Client: The target is a peptidyl-prolyl cis-trans isomerase from Pseudomonadota: MKLLSTAILGLTLTLALTACNKEKTPPAADTPAAASTPAAAPTAEVPTSAPAAAPVAATELQKIDTVVGTGKEAVAGATAVVHYTGWLFVPAAPDRHGDKFDSSVGREPFSFPLGGGQVIKGWDEGVQGMKVGGKRTLIVPASYGYGERGVGPIPPNSNLIFDVELLDVK

The starting antibody Fv, numbered sequentially along each chain, is: VH: QITLKESGPTLVKPTQTLTLTCTFSGFSRNTPMIEDSWIRQPPGKALEWLASIYQFGQKSNNPSLKSRLTVTKDTSKNQVVLTMTNMDPVDTATYYCARIDYTLNPDGLTMVWGQGTLVTVSS VL: DIQMTQSPSSLSTSVGDRVTITCRASQGISDGLAWYQQKPGKAPKLLIYAASNLYSGVASRFSGSGSGTDFTFTISSLQPEDVATYFCQQTYYYPWTFGQGTKLEIK

Computed backbone of the complex, before any changes:
């Protein structure tokens, strides 16, 4: 027997005082299905075609151009003028969009100094290099967003996904 | 700076429906993440959160009152409306609206409260 | 619901004294706690958010600390204008819940 790598998950039933009670978003507390799926032995099968289905790394900002712009480039120190929509990042959802928490669409565009610390880190880094007329999807790990605290409609430790359109650079 | 003002009846009878309106006025920034909340305070007692509504209509209601509360937002009038059904004398309280602006700046937060309105529920 | 237990319920002390008020959550709320001042007939005024962040325009004699379940609010040197009731509020899980308040008076 190569390894007893069957993790014996000690089932810990935490008897929480249920006074805090269940209405909000309890973590998915469950029981016991103590048995996790057995860890598959690593296989050297050819994974070259499919990117690993591993969740998006919580530590990496992803920038995906859906339209490459042809105008002025957004560089640190410039003022970027954008329209955007932001959602919670839910990998299994259509377009990976969870709940929408914010959008400028239908309102005035949003302006900010790029690299100036006036927005979350994922934006200060993620909008750089866009050109006017461009559209970019940003997948923002919690550490590049609102972190362990969350904010308002954004829960603690939330990964975010934004669609950003660069309208102007000043 | 924005200001908030609660308006509506100050006296209602038991079983009636209360409708309160929060009206926002003053300079408004193009701000992305706004939470508008209703909070009440019975005389001499602690504050009780009732409901919140976000910019895109997502809502959270206090589960102890869930079926009695409706919160809606009319951005064209700069108003948030609370409706509370089946009023009872125990619902007598000062009712406040409040706005929290979380902004895209992780170090930014602003909070503004209305002056509050006393609603008395009695026959 | 998360219960917020605030202590003491009232406090009487002298100008210049250090004031300490505590708040305990019935379960962990990380740093999702705010402190408010309320004077009679007025809406609450936010003093501290995220357990320790001083709200804009609030005097530096006010401070907060703590994480998890145990939180402390401090006035380093009590001033006459600080006579009020002080509340904690957890902002981590809905429903948001408040402490019962601490009435602060000057001897």
């Amino acid at each position: 027997m190569k390894l007893l790598s069957t993790a014996i998950l000690g089932l810990t039933l935490t008897l929480a005082l249920t006074a805090c009670n269940k209405e909000k978003t309890p973590p998915a507390a469950d029981t016991p299905a103590a048995a996790s799926t057995p860890a598959a032995a690593p296989t050297a099968e050819v994974p070259t075609s499919a990117p690993a289905a591993a969740p998006v790394a919580a530590t990496e900002l992803q920038k995906i151009d859906t339209v490459v712009g042809t105008g002025k480039e957004a560089v640190a120190g410039a003022t970027a003028v954008v329209h955007y929509t932001g959602w919670l990042f839910v990998p299994a959802a259509p377009d990976r969009h969870g709940d929408k928490f914010d959008s400028s669409v239908g309102r005035e565009p949003f302006s900010f100094p790029l690299g100036g610390g006036q927005v979350i880190k994922g934006w200060d880094e993620g909008v750089q290099g866009m050109k006017v007329g461009g559209k970019r999807t940003l997948i923002v790990p919690a550490s590049y967003g609102y972190g362990e605290r969350g904010v308002g409609p954004i829960p603690p430790n939330s990964n975010l996904i934004f669609d950003v359109e660069l309208l102007d650079v000043k | 700076q924005i200001t908030l003002k609660e308006s509506g009846p100050t006296l209602v009878k038991p079983t009636q429906t209360l409708t309160l309106t929060c009206t926002f006025s003053g300079f408004s920034r193009n701000t992305p993440m706004i939470e508008d909340s209703w909070i009440r305070q019975p005389p001499g007692k602690a504050l009780e959160w009732l409901a919140s509504i976000y910019q895109f209509g997502q809502k959270s209601n206090n589960p102890s009152l869930k079926s009695r509360l409706t919160v809606t937002k009319d951005t064209s009038k700069n108003q948030v409306v609370l409706t509370m059904t089946n009023m009872d004398p125990v619902d007598t309280a000062t009712y406040y609206c409040a706005r929290i602006d979380y902004t895209l700046n992780p170090d930014g937060l602003t909070m503004v409260w209305g002056q509050g309105t006393l609603v008395t529920v009695s026959s | 619901d998360i219960q917020m237990t605030q202590s003491p319920s009232s406090l009487s002390t002298s100008v210049g004294d250090r004031v300490t008020i505590t708040c305990r959550a019935s379960q962990g709320i990380s740093d999702g706690l705010a402190w408010y001042q309320q004077k009679p007939g007025k809406a609450p005024k936010l003093l501290i958010y995220a357990a320790s962040n001083l709200y804009s325009g609030v005097a530096s004699r006010f401070s907060g600390s703590g994480s998890g379940t145990d939180f402390t609010f401090t006035i380093s040197s009590l001033q006459p204008e600080d006579v009020a009731t002080y509340f904690c509020q957890q902002t981590y899980y809905y429903p948001w819940t408040f402490g019962q308040g601490t009435k602060l008076e000057i001897k």

Consultant: All structures and effects here come from comparing computed models, not from measurement.

Client: If VH Tyr102→Ala went into the binder, would the complex be more or less stable?

Consultant: Far less stable, by prediction. This CDR-H3 tyrosine rests against target Val151 and Gly152, and with alanine the antibody cannot be placed reliably. A methyl group probably cannot cover the surface that the ring does.

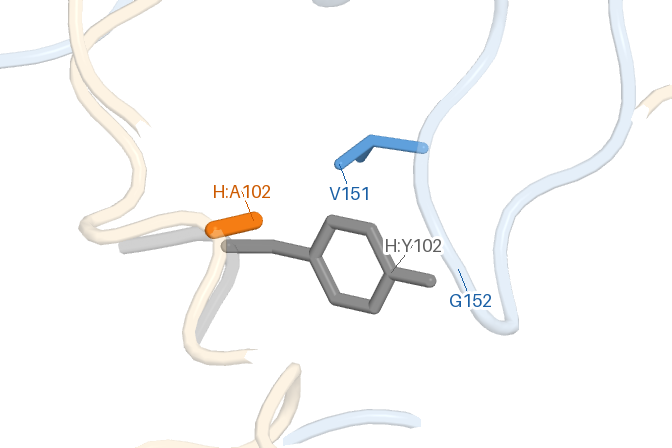
VH Tyr102→Ala overlaid on the parent pose by target Val151 and Gly152, with the old side chain gray, the new one orange and target residues blue. Only one of the repeated predictions is pictured each time, with dashes for its possible hydrogen bonds; only those that persist from model to model count as bonds in the text.

Client: How does VH Leu104→Phe look for binding?

Consultant: Unremarkable, with predicted binding about unchanged, so leucine stays. It sits among target Phe110, Val119 and Trp123 and makes a backbone hydrogen bond to target Ile120. Phenylalanine also reaches target Tyr84 and Phe162, and VH Pro32 meets target Phe110, but the shifted pose lacks that bond. The gains and the loss may cancel.

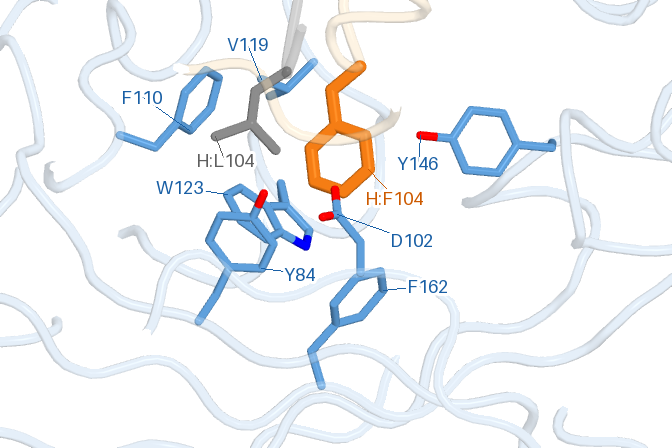
VH Leu104→Phe among target Tyr84, Phe110, Val119, Trp123 and Phe162.

Client: Does VH Met33→Leu + VL Tyr94→Arg improve binding?

Consultant: No, it's roughly neutral in the model, and neither mutation is kept. In CDR-H1, leucine retains target Phe101 and Asp102, adding a backbone hydrogen bond to the latter, but loses target Tyr146. In CDR-L3, arginine gives up tyrosine's contact with target Lys24 and only grazes target Gly152.

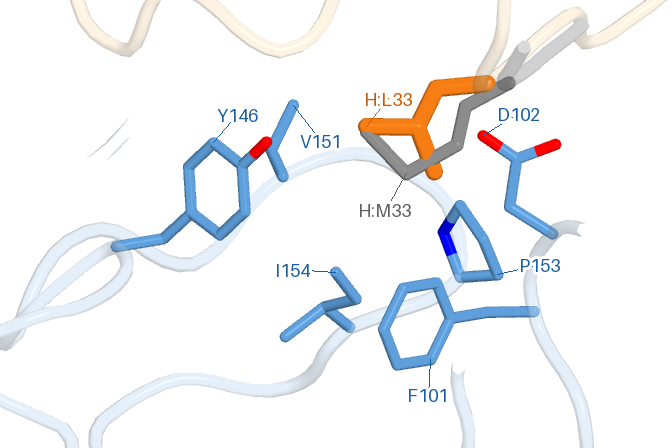
VH Met33→Leu near target Phe101, Asp102 and Tyr146.

Client: Would VH Tyr102→Ser make the complex more or less stable?

Consultant: Much less stable, the prediction says, so tyrosine stays. Without the ring on target Val151 and Gly152, again no dependable pose emerges. Small polar and small nonpolar replacements both fare badly, suggesting that this spot needs a broad side chain.

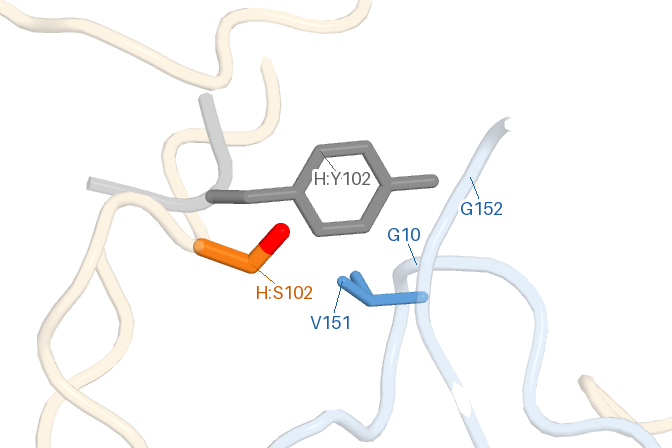
VH Tyr102→Ser with target Gly10, Val151 and Gly152.

Client: How does VH Met33→Leu + VL Tyr93→Ser look?

Consultant: Modelled binding is about level, so the parent sequence stands. This time leucine keeps all of methionine's partners while adding the backbone bond to target Asp102. Serine drops a faint contact with target Thr25, and VL Ala50 comes away from target Arg149. Leucine seems tolerated in both pairings, without evident benefit.

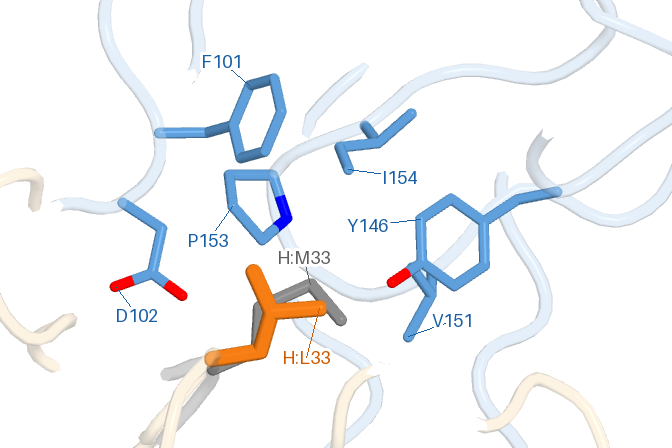
VH Met33→Leu near target Phe101, Asp102 and Tyr146, with the parent overlaid on the new pose.

Client: Does VH Tyr54→Phe + VL Tyr94→Arg improve binding?

Consultant: Yes, it is predicted to, and both enter the parent sequence. The CDR-H2 ring lies on target Gly152 and Pro153 with or without its hydroxyl, while arginine again trades target Lys24 for a glancing touch on target Gly152. The antibody sits differently, but these contacts don't explain the gain, and neither mutation can be credited alone.

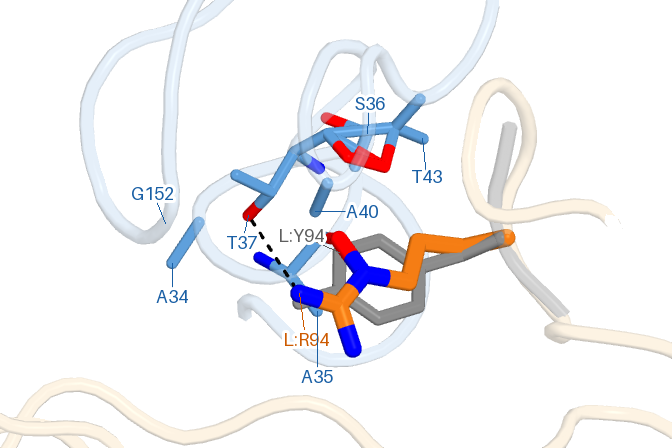
VL Tyr94→Arg with target Ala34 to Thr37 and Gly152, the parent overlaid on the new pose.

Client: With VH Phe54→Thr + VL Ser30→Asp, is the complex more or less stable?

Consultant: Far less stable in the prediction, so both are discarded. No trustworthy pose remains. Threonine removes the ring from target Gly152 and Pro153, and aspartate puts a negative charge where serine skims target Glu148. Lost packing, repulsion or both could be responsible.

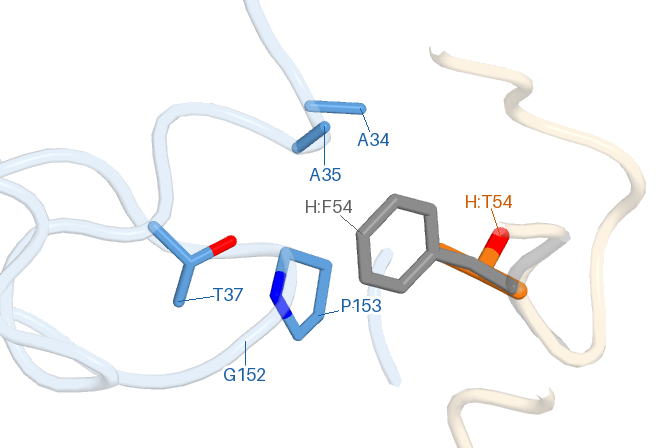
VH Phe54→Thr overlaid on the parent pose beside target Gly152 and Pro153.

Client: How does VH Pro32→Gly look for binding?

Consultant: Promising: predicted binding improves, and glycine joins the parent sequence. Proline only brushes target Tyr84, Phe101, Asp102 and Arg107, and glycine touches even less. The neighbors change, though. VH Thr31 exchanges a backbone hydrogen bond to target Arg107 for packing against target Phe110, and VH Met33 gains target Pro153 and Ile154. A more flexible backbone may let the loop settle onto these hydrophobic residues.

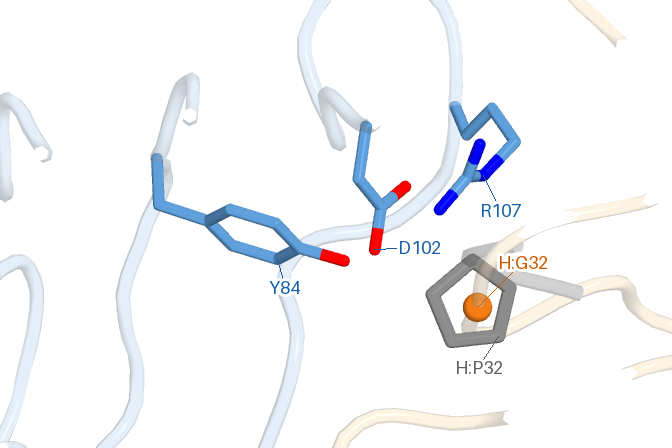
VH Pro32→Gly near target Tyr84, Asp102 and Arg107.

Client: Does VL Tyr93→Ile + VL Arg94→Tyr improve binding?

Consultant: Yes, in the model, and both carry forward, restoring the starting VL Tyr94. The pose shifts, yet VL position 93 has no consistent partner before or after, and VL position 94 still just grazes target Gly152. The contacts leave the gain unexplained, and this round doesn't separate the two mutations.

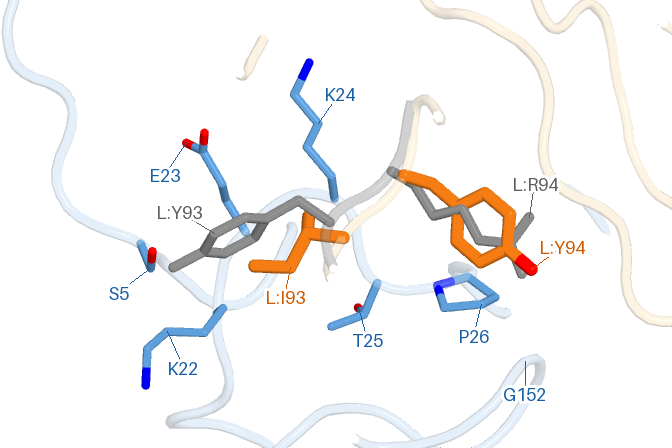
VL Tyr93→Ile + VL Arg94→Tyr with target Lys22 to Pro26 and Gly152, the parent overlaid on the new pose.

Client: If VH Leu104→Glu went in, would the complex be more or less stable?

Consultant: Predicted stability falls sharply, so leucine remains. In the parent sequence it nestles against target Tyr84, Phe110 and Trp123, its backbone bonded to target Ile120. Glutamate ends up in another pose, loosely beside target Leu9, Thr12 and Thr14. Burying a charge in that aromatic pocket is probably too costly.

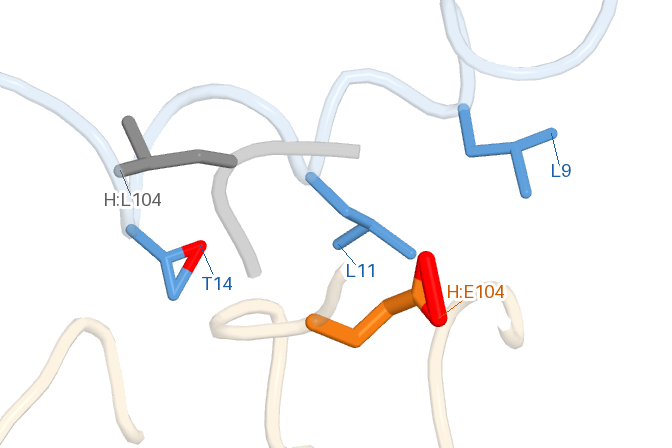
VH Leu104→Glu with target Leu9, Leu11 and Thr14, the parent overlaid on the new pose.

Client: How does VH Pro106→Arg look?

Consultant: Poor; computed binding deteriorates, and the mutation is dropped. Proline leans on target Ile120, whereas arginine finds no lasting partner, and VH Thr103 loses its backbone hydrogen bond to target Tyr146. Proline may both supply a nonpolar contact and hold CDR-H3 in shape.

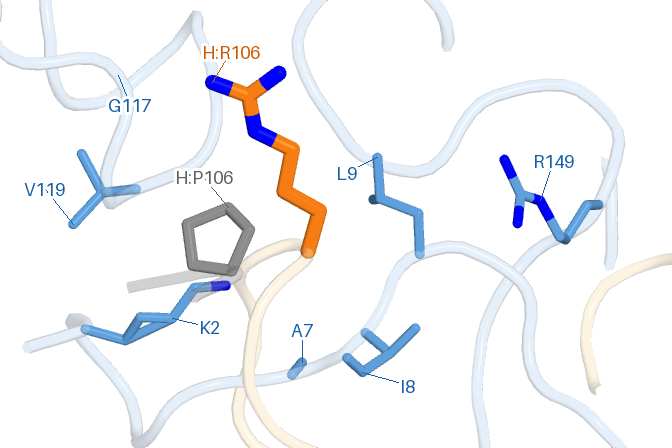
VH Pro106→Arg with target residues including Gly117, Val119 and Arg149.

Client: Does VH Gln55→Ser improve binding?

Consultant: No, it makes predicted binding worse, so glutamine stays. Its light contacts with target Asp102, Ser103 and Arg107 disappear with the shorter serine, and VH Met33 slips off target Tyr146. Glutamine's reach may help seat the neighboring loop.

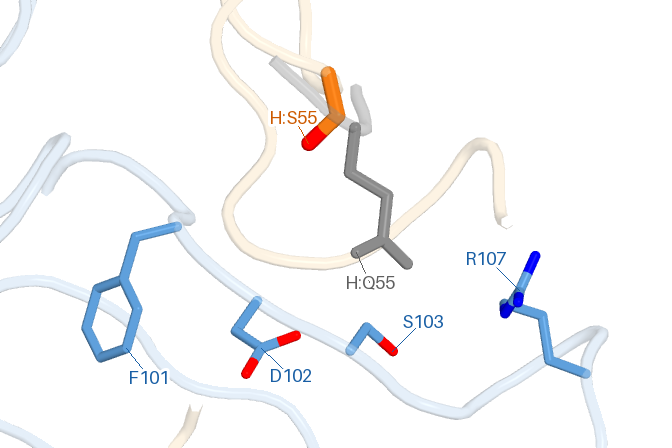
VH Gln55→Ser near target Phe101, Asp102, Ser103 and Arg107.

Client: Would VH Pro106→Ser leave the complex more or less stable?

Consultant: Much less stable, as modelled, and proline is retained. The contact with target Ile120 goes, nothing steady replaces it, and the antibody takes another pose. Since a large and a small replacement both do worse, losing proline's ring is the likely common cause.

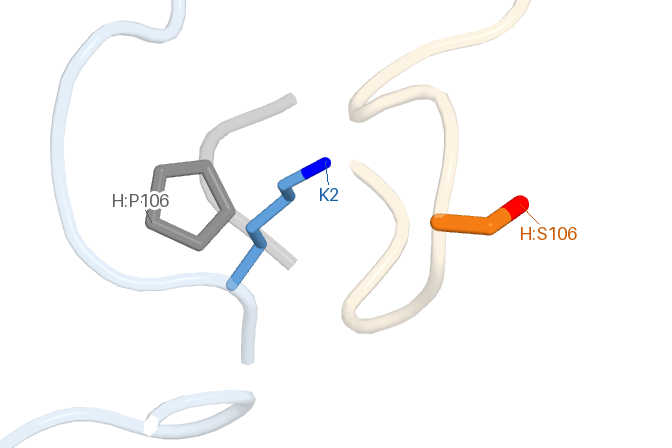
VH Pro106→Ser with target Lys2, the parent overlaid on the new pose.

Client: How does VH Gly108→Asp look for binding?

Consultant: Promising: binding is expected to improve, and aspartate is kept. Neither residue at this CDR-H3 position holds a contact with the target, so there is no direct explanation. The pose shifts, perhaps through a change in loop shape.

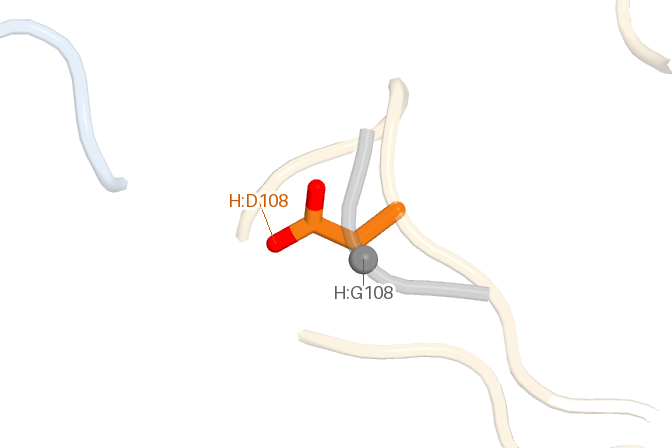
VH Gly108→Asp with the parent overlaid on the new pose and no target residue near enough to draw.

Client: Which design ranks highest overall?

Consultant: The one with VH Pro32→Gly + VH Tyr54→Phe + VH Gly108→Asp + VL Tyr93→Ile. Its interface is confidently modelled, and its predicted binding is far better than the starting design's: VH: QITLKESGPTLVKPTQTLTLTCTFSGFSRNTGMIEDSWIRQPPGKALEWLASIFQFGQKSNNPSLKSRLTVTKDTSKNQVVLTMTNMDPVDTATYYCARIDYTLNPDDLTMVWGQGTLVTVSS VL: DIQMTQSPSSLSTSVGDRVTITCRASQGISDGLAWYQQKPGKAPKLLIYAASNLYSGVASRFSGSGSGTDFTFTISSLQPEDVATYFCQQTYIYPWTFGQGTKLEIK

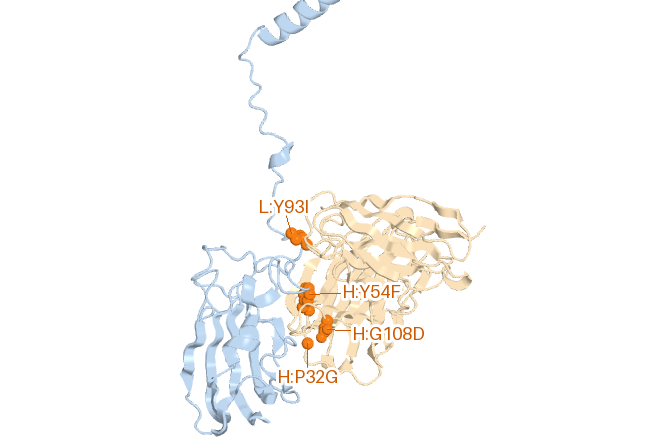
The whole final complex, with the target pale blue, the binder pale orange and side chains that differ from the start as orange spheres.

Client: What does this target want from a binder?

Consultant: The predictions favor a hydrophobic center built on CDR-H3: VH Tyr102 across target Val151 to Pro153, leucine or phenylalanine at VH 104 in the pocket around target Phe110 and Trp123, and VH Pro106 against target Ile120. Beside these, they favor a ring at VH 54, methionine or leucine at VH 33, glycine at VH 32 and glutamine at VH 55. Aspartate at VH 108 helps without a steady contact.

Around that center, the best model places VH Phe56 on target Lys100 to Asp102, and VL Tyr92 and Ile93 on target Pro156. Salt bridges join VH Arg29 to target Glu108 and VL Asp31 to target Arg149, though no round isolates these outer contacts.

The predictions argue against shrinking VH Tyr102, putting a negative charge at VH 104, replacing VH Pro106, shortening VH Gln55, or combining threonine at VH 54 with aspartate at VL 30.